Scientist: The site on this DUF4258 domain-containing protein, from the bacterial candidate phyla, mixes greasy and charged side chains across helices and strands. How can a small helical binder cover the nonpolar parts while satisfying the polar groups beside them?

The target sequence is MSISEREIISLAKERRIKWSSHAVRRMLERGISREEVLSCLLGDEIIERYPDDLPSPSCLVLGYHKDKPLHVVCAIGQGKLWIITVYRPSPERWSDDFRRRRG

The starting 77-residue minibinder is MSKELEELEKELKKVKVFEDDDSPLNIMLRETKKDAKEALKLVREKGGDKELIELAIEAIKWFLELYKKVEKKKKKQ

Here is the predicted structure of the unmutated complex.
Amino acid sequence: MSISEREIISLAKERRIKWSSHAVRRMLERGISREEVLSCLLGDEIIERYPDDLPSPSCLVLGYHKDKPLHVVCAIGQGKLWIITVYRPSPERWSDDFRRRRG
Amino acid sequence: MSKELEELEKELKKVKVFEDDDSPLNIMLRETKKDAKEALKLVREKGGDKELIELAIEAIKWFLELYKKVEKKKKKQ
Repeated sequence: MSISEREIISLAKERRIKWSSHAVRRMLERGISREEVLSCLLGDEIIERYPDDLPSPSCLVLGYHKDKPLHVVCAIGQGKLWIITVYRPSPERWSDDFRRRRG
Repeated sequence: MSKELEELEKELKKVKVFEDDDSPLNIMLRETKKDAKEALKLVREKGGDKELIELAIEAIKWFLELYKKVEKKKKKQ
């Protein structure tokens, strides 16, 4: 079953979110708050899909907090949105609109 | 520091993940435990406000839930 943007938004609005150990570690290292991730998820766009990810298929979403871009890798399982990792996309590795990988 | 976080740290330390088991599930457990331990370390270094403490709690709970799921799968074998 493929993940939809509407489903992500619905779960984020309901605060049905699980934060993985990895995502938390990265958020702490990078100074990313739960508020920033939530803002991204509430207006997100799926830009890549990873159907072969284990233990569950995942996707990469692009969103914004106060006009700053954020990338969130997430999955859906057991009626919850799982945050797998989070990072601020770099213009060196991503196109100017942060939707496509460079090289 | 939060009493809940202190109790979860004690549970985190009690859970043993084998260092020489390279099965995919055990690799996932080792990496997840490492991430939870690093998250706890970072929260303590940053002075531990409420938001950061709650993040550390989430990280440890995620690992502990994963551990329980892996233990359930071992019982099916």

Colleague: All the structures and binding effects here are computed, not measured. The binder presents its second and third helices. The second lies along the target's helical stretch from Ser21 to Leu28, while the third runs from the target's Arg34 to its strand residues Lys18, Trp19 and Trp82.

Scientist: Each round mutates the parent sequence, meaning the best binder so far. Would you expect Glu38Arg to destabilise the complex?

Colleague: Yes, the predicted destabilisation is large. Glu38, on the binder's second helix, rests against the target's Arg25, and the variant has no reliable docked position. Putting one positive charge beside another probably causes repulsion.

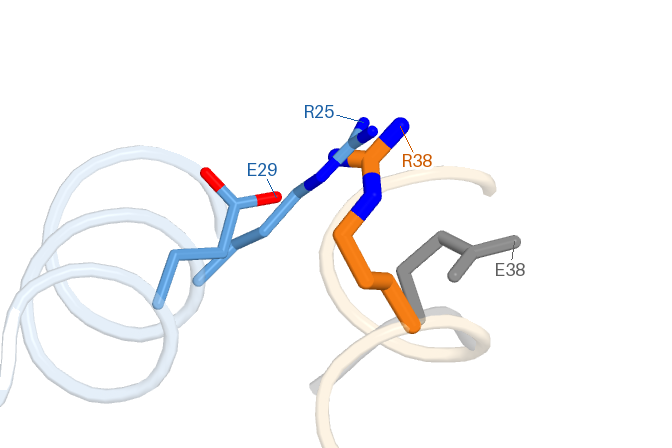
Glu38Arg overlaid on the parent pose near target Arg25 and Glu29, with the old side chain gray, the new one orange and target residues blue. Dashes in these pictures mark polar contacts in a single prediction; the discussion ignores those that don't recur across predictions.

Scientist: What does Leu55Met do to binding?

Colleague: Predicted binding becomes much weaker. Leu55, on the third helix, nestles against the target's Val24, Met27 and Arg34. With methionine, no convincing complex forms. Both side chains are nonpolar, so leucine's branched shape may matter.

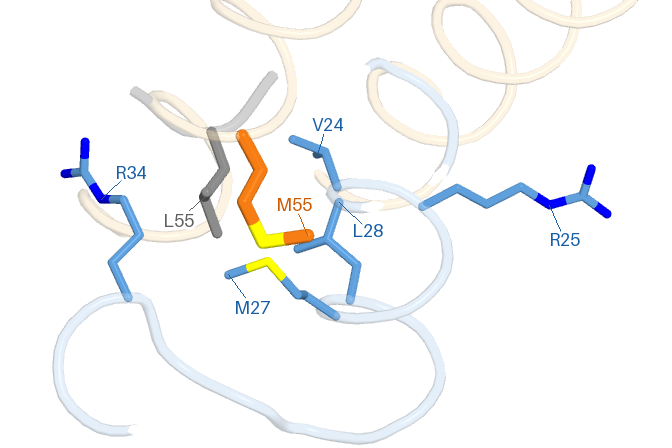
Leu55Met overlaid on the parent pose near target Val24, Met27 and Arg34.

Scientist: How does Trp62Tyr affect affinity?

Colleague: Computed affinity falls sharply. Trp62, further along the third helix, covers the target's Lys18, Trp19, Ser20 and Trp82. Tyrosine leaves the binding position uncertain, perhaps because its smaller ring cannot span that patch.

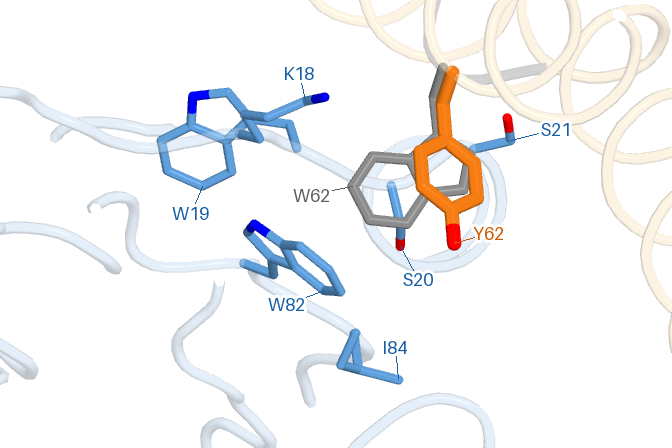
Trp62Tyr overlaid on the parent pose near target Lys18, Trp19 and Trp82.

Scientist: Which binds more strongly, Trp62Ser or the parent sequence?

Colleague: The parent, by a wide predicted margin. The variant finds no dependable placement. Serine is tiny and polar, and would presumably leave bare the surface that tryptophan covers.

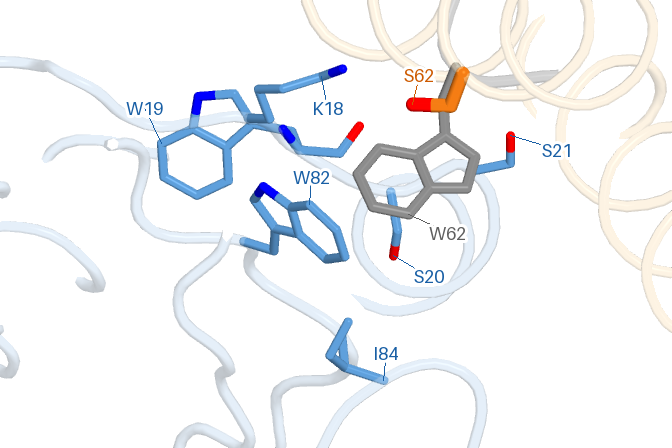
Trp62Ser overlaid on the parent pose near target Lys18, Trp19 and Trp82.

Scientist: Is Trp62Lys likely to destabilise the complex?

Colleague: Yes, severely, in the prediction, and no clear docking emerges. Lysine has reach but no flat face to lay against the target's tryptophans, and its charge could repel the target's Lys18.

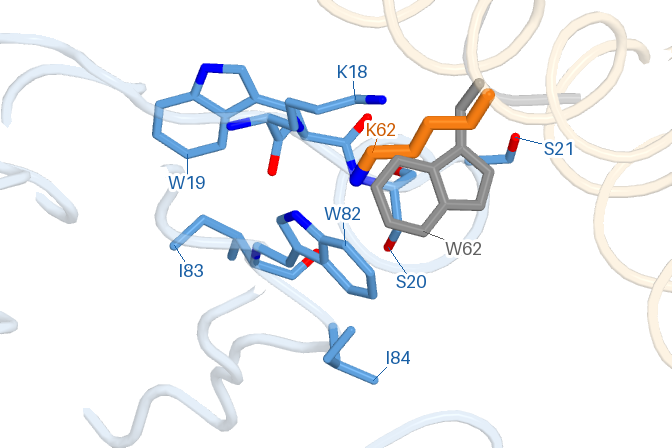
Trp62Lys overlaid on the parent pose near target Lys18, Trp19 and Trp82.

Scientist: What is the consequence of Asp35Val?

Colleague: Binding is expected to weaken greatly. Asp35, on the second helix, sits against the target's Ser21, hydrogen-bonds to His22 and forms a salt bridge with Arg25. Valine can make neither polar interaction, which may be why the variant has no settled pose.

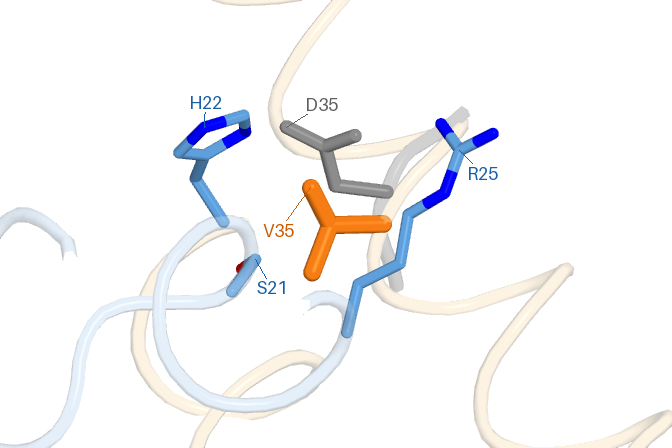
Asp35Val overlaid on the parent pose near target Ser21, His22 and Arg25.

Scientist: How would you evaluate Thr32Ser?

Colleague: Predicted affinity drops steeply. Thr32, on the second helix, only grazes the target's Ser21. The variant docks differently, with Ser32 brushing the target's Trp82. These faint contacts don't explain such a large effect from losing a methyl group.

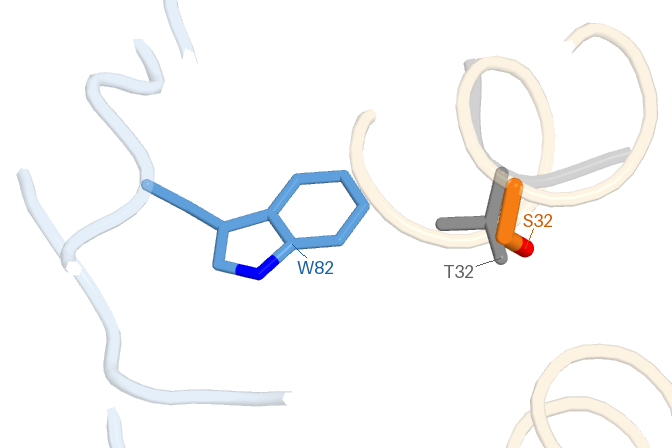
Thr32Ser near target Trp82, with the parent overlaid on the new pose.

Scientist: Where does Glu54Gln rank against the parent sequence?

Colleague: Far below it in predicted binding. Glu54, on the third helix, forms a salt bridge with the target's Arg34. Glutamine keeps the size but removes the charge, and the docking becomes unreliable. The lost attraction is a plausible cause.

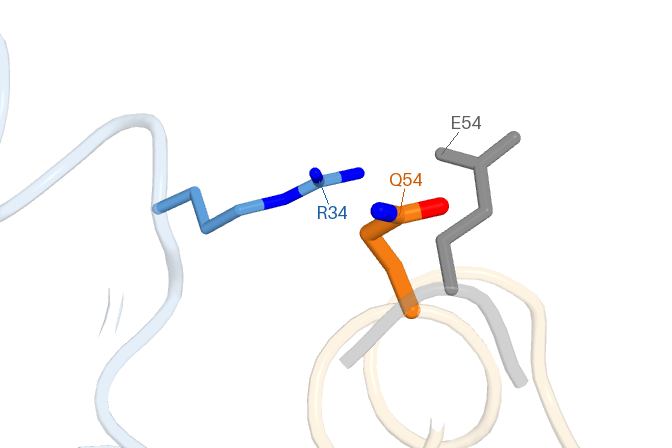
Glu54Gln overlaid on the parent pose near target Arg34.

Scientist: Would Leu55Asp make the complex less stable?

Colleague: Yes, the modelled complex is far less stable, with no trustworthy pose. Although the target's Arg34 is nearby, aspartate would bring a charge against nonpolar Val24 and Met27. That probably costs it water while giving up leucine's packing.

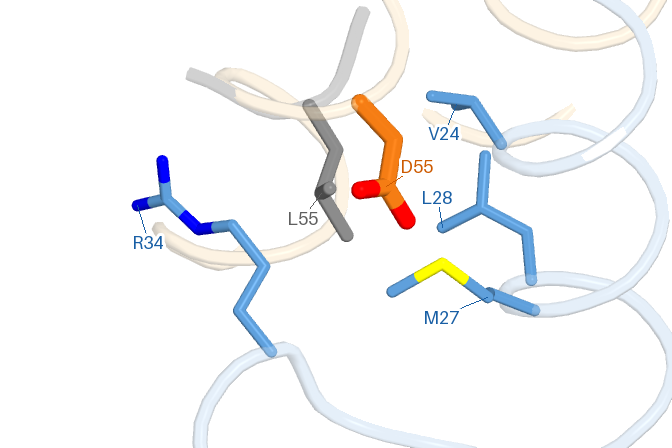
Leu55Asp overlaid on the parent pose near target Val24, Met27 and Arg34.

Scientist: What happens to binding with Ala39Tyr?

Colleague: It becomes much weaker in the prediction. Ala39, on the second helix, lightly touches the target's Val24, Arg25 and Leu28. Tyr39 lies against Ser20, Ser21 and Val24 and hydrogen-bonds to the backbone of Trp19 and Ser20, but with the binder in a different pose. The ring is probably too bulky for the original arrangement.

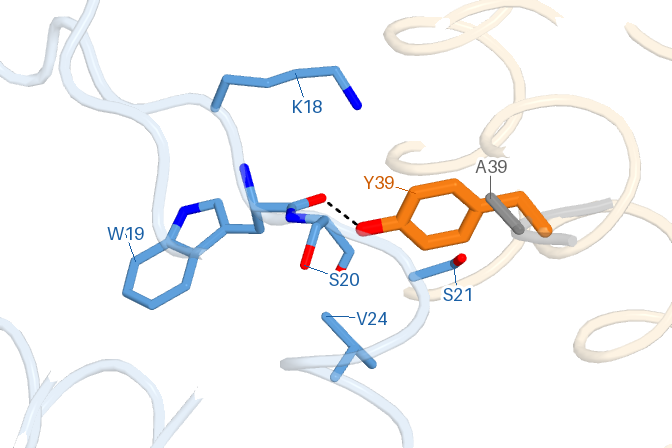
Ala39Tyr near target Trp19, Ser20, Ser21 and Val24, with the parent overlaid on the new pose.

Scientist: What is the effect of Trp62His on affinity?

Colleague: A large computed decrease, with no well-defined complex. Histidine offers a ring, but a small, polar one. Together with tyrosine, serine and lysine, it suggests that the patch around the target's Lys18 and Trp82 needs tryptophan's broad surface.

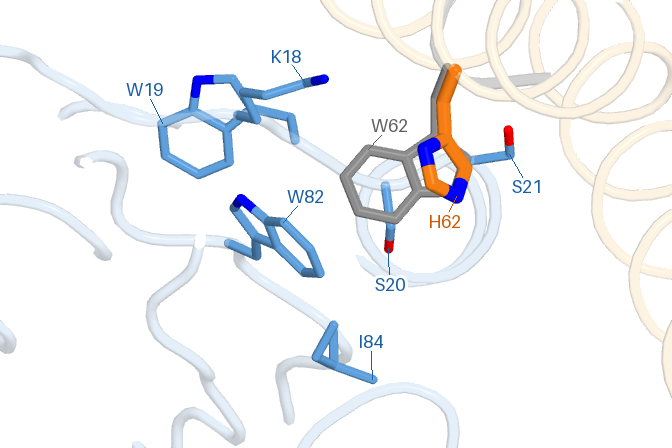
Trp62His overlaid on the parent pose near target Lys18, Trp19 and Trp82.

Scientist: Which is the stronger binder, Ala39Ile or the parent sequence?

Colleague: The variant is predicted to be stronger, and it becomes the parent sequence. Where alanine hardly reaches, Ile39 presses against the target's Ser21, Val24, Arg25 and Leu28. It seems to fill a space that tyrosine overfills. The binder's Leu52 also gains contact with the target's Met27 and Leu28.

There are costs. The binder's Glu51 and Glu54 lose their salt bridges to Arg34, its Leu55 leaves Val24, and its Glu38 comes close to the target's similarly charged Glu29. The added packing apparently outweighs these, so the Glu54 bridge looks dispensable in this setting.

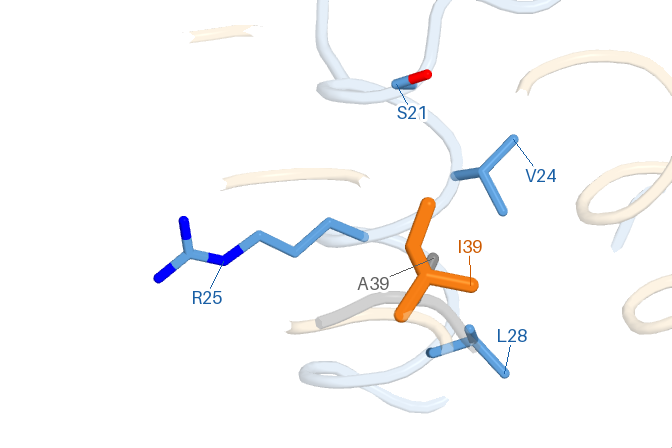
Ala39Ile beside target Ser21, Val24, Arg25 and Leu28.

Scientist: Would you expect Leu42Tyr to destabilise this complex?

Colleague: Yes, it is predicted to be less stable. Leu42, on the second helix, lies against the target's Leu28 and Glu29. Tyrosine keeps those contacts and adds a hydrogen bond to the Leu28 backbone, while the binder's Glu38 is no longer close to Glu29. Those changes sound helpful, so the contacts don't account for the loss. Leu42 stays.

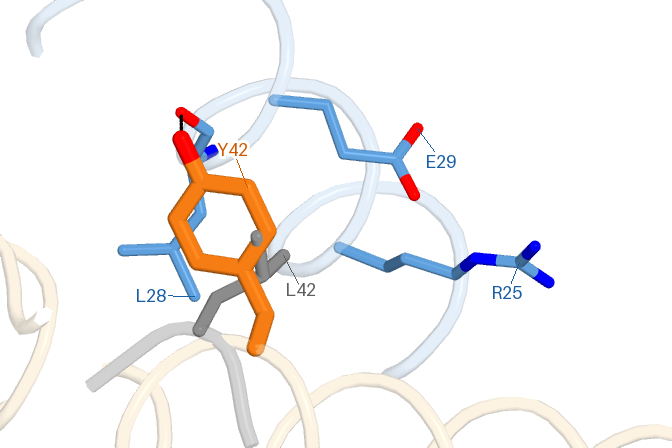
Leu42Tyr beside target Leu28 and Glu29.

Scientist: What consequence does Asp35Glu have?

Colleague: Modelled binding becomes far weaker. Glutamate still touches the target's His22 and keeps the salt bridge to Arg25, but loses the His22 hydrogen bond and the Ser21 contact. Elsewhere, the binder's Trp62 leaves the target's Trp82, though Glu51 regains its bridge to Arg34. Taken with valine, this suggests that position 35 needs both aspartate's charge and its short reach.

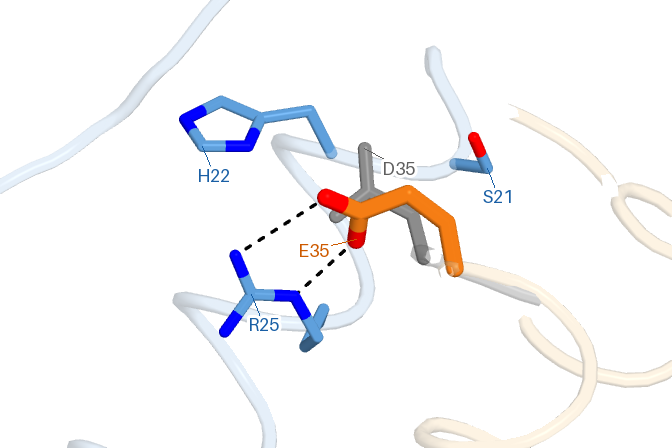
Asp35Glu beside target Ser21, His22 and Arg25.

Scientist: How does affinity respond to Leu55Val?

Colleague: Predicted affinity decreases. In the current parent, Leu55 contacts the target's Trp19 and Arg34. The shorter valine keeps only Trp19, and a restored salt bridge from the binder's Glu51 to Arg34 evidently does not compensate. With methionine and aspartate also faring worse, leucine's particular length and shape seem to suit this spot.

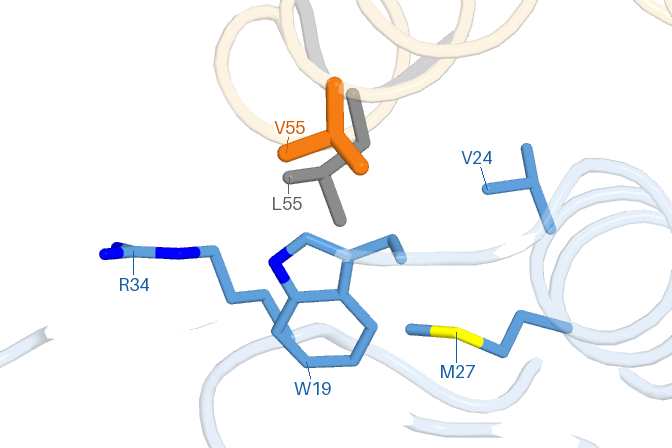
Leu55Val beside target Trp19 and Arg34.

Scientist: How does Ala36Asp rank against the parent sequence?

Colleague: The variant is predicted to bind more strongly, and the mutation is kept. Ala36, on the second helix, has no persistent contact with the target. Asp36 hydrogen-bonds to the target's Ser21, which probably adds a polar anchor next to the binder's Asp35.

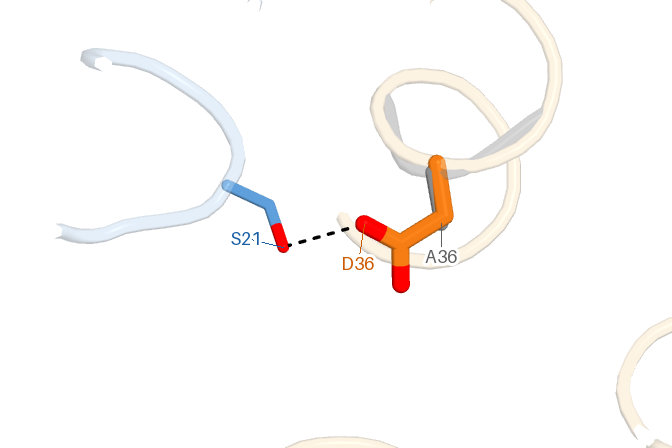
Ala36Asp beside target Ser21.

Scientist: Which design is best overall?

Colleague: The one carrying Ala36Asp/Ala39Ile. It is predicted to bind far better than the start, with a confidently modelled interface.

Its sequence is MSKELEELEKELKKVKVFEDDDSPLNIMLRETKKDDKEILKLVREKGGDKELIELAIEAIKWFLELYKKVEKKKKKQ

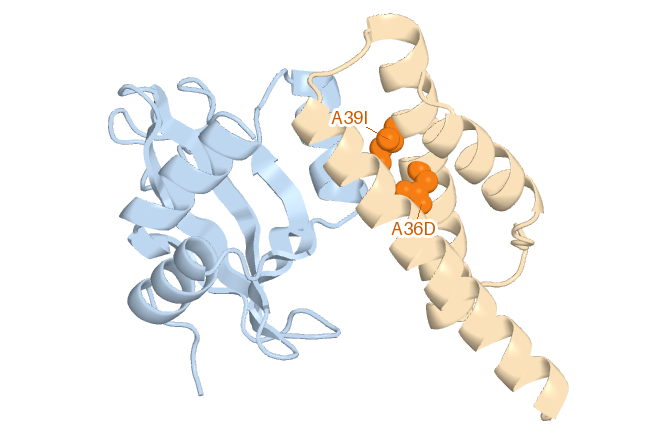
The final complex, with the target pale blue, the binder pale orange and the Ala36Asp/Ala39Ile side chains as orange spheres.

Scientist: So what does this target want from a binder?

Colleague: The predictions favor a snug nonpolar centre with precisely placed polar groups beside it. The binder's Ile39 fills the space by the target's Val24 and Leu28. Binder residues Leu42, Val43 and Leu52 also surround Leu28, although the last two are not tested by mutation. Position 55 prefers leucine against the target's Trp19 and Arg34, and position 62 prefers tryptophan against its Lys18 and Trp82.

On the polar side, they favor short acids: the binder's Asp35 for the target's His22 and Arg25, and Asp36 for its Ser21. They argue against a positive charge at binder position 38, tyrosine at 39 or 42, a charge at 55 and anything smaller at 62. Even conservative swaps call for caution, since Thr32Ser and Glu54Gln in the starting design, and Asp35Glu later, all carry large predicted losses. An extra hydrogen bond or salt bridge appears to pay only when the surrounding fit is preserved.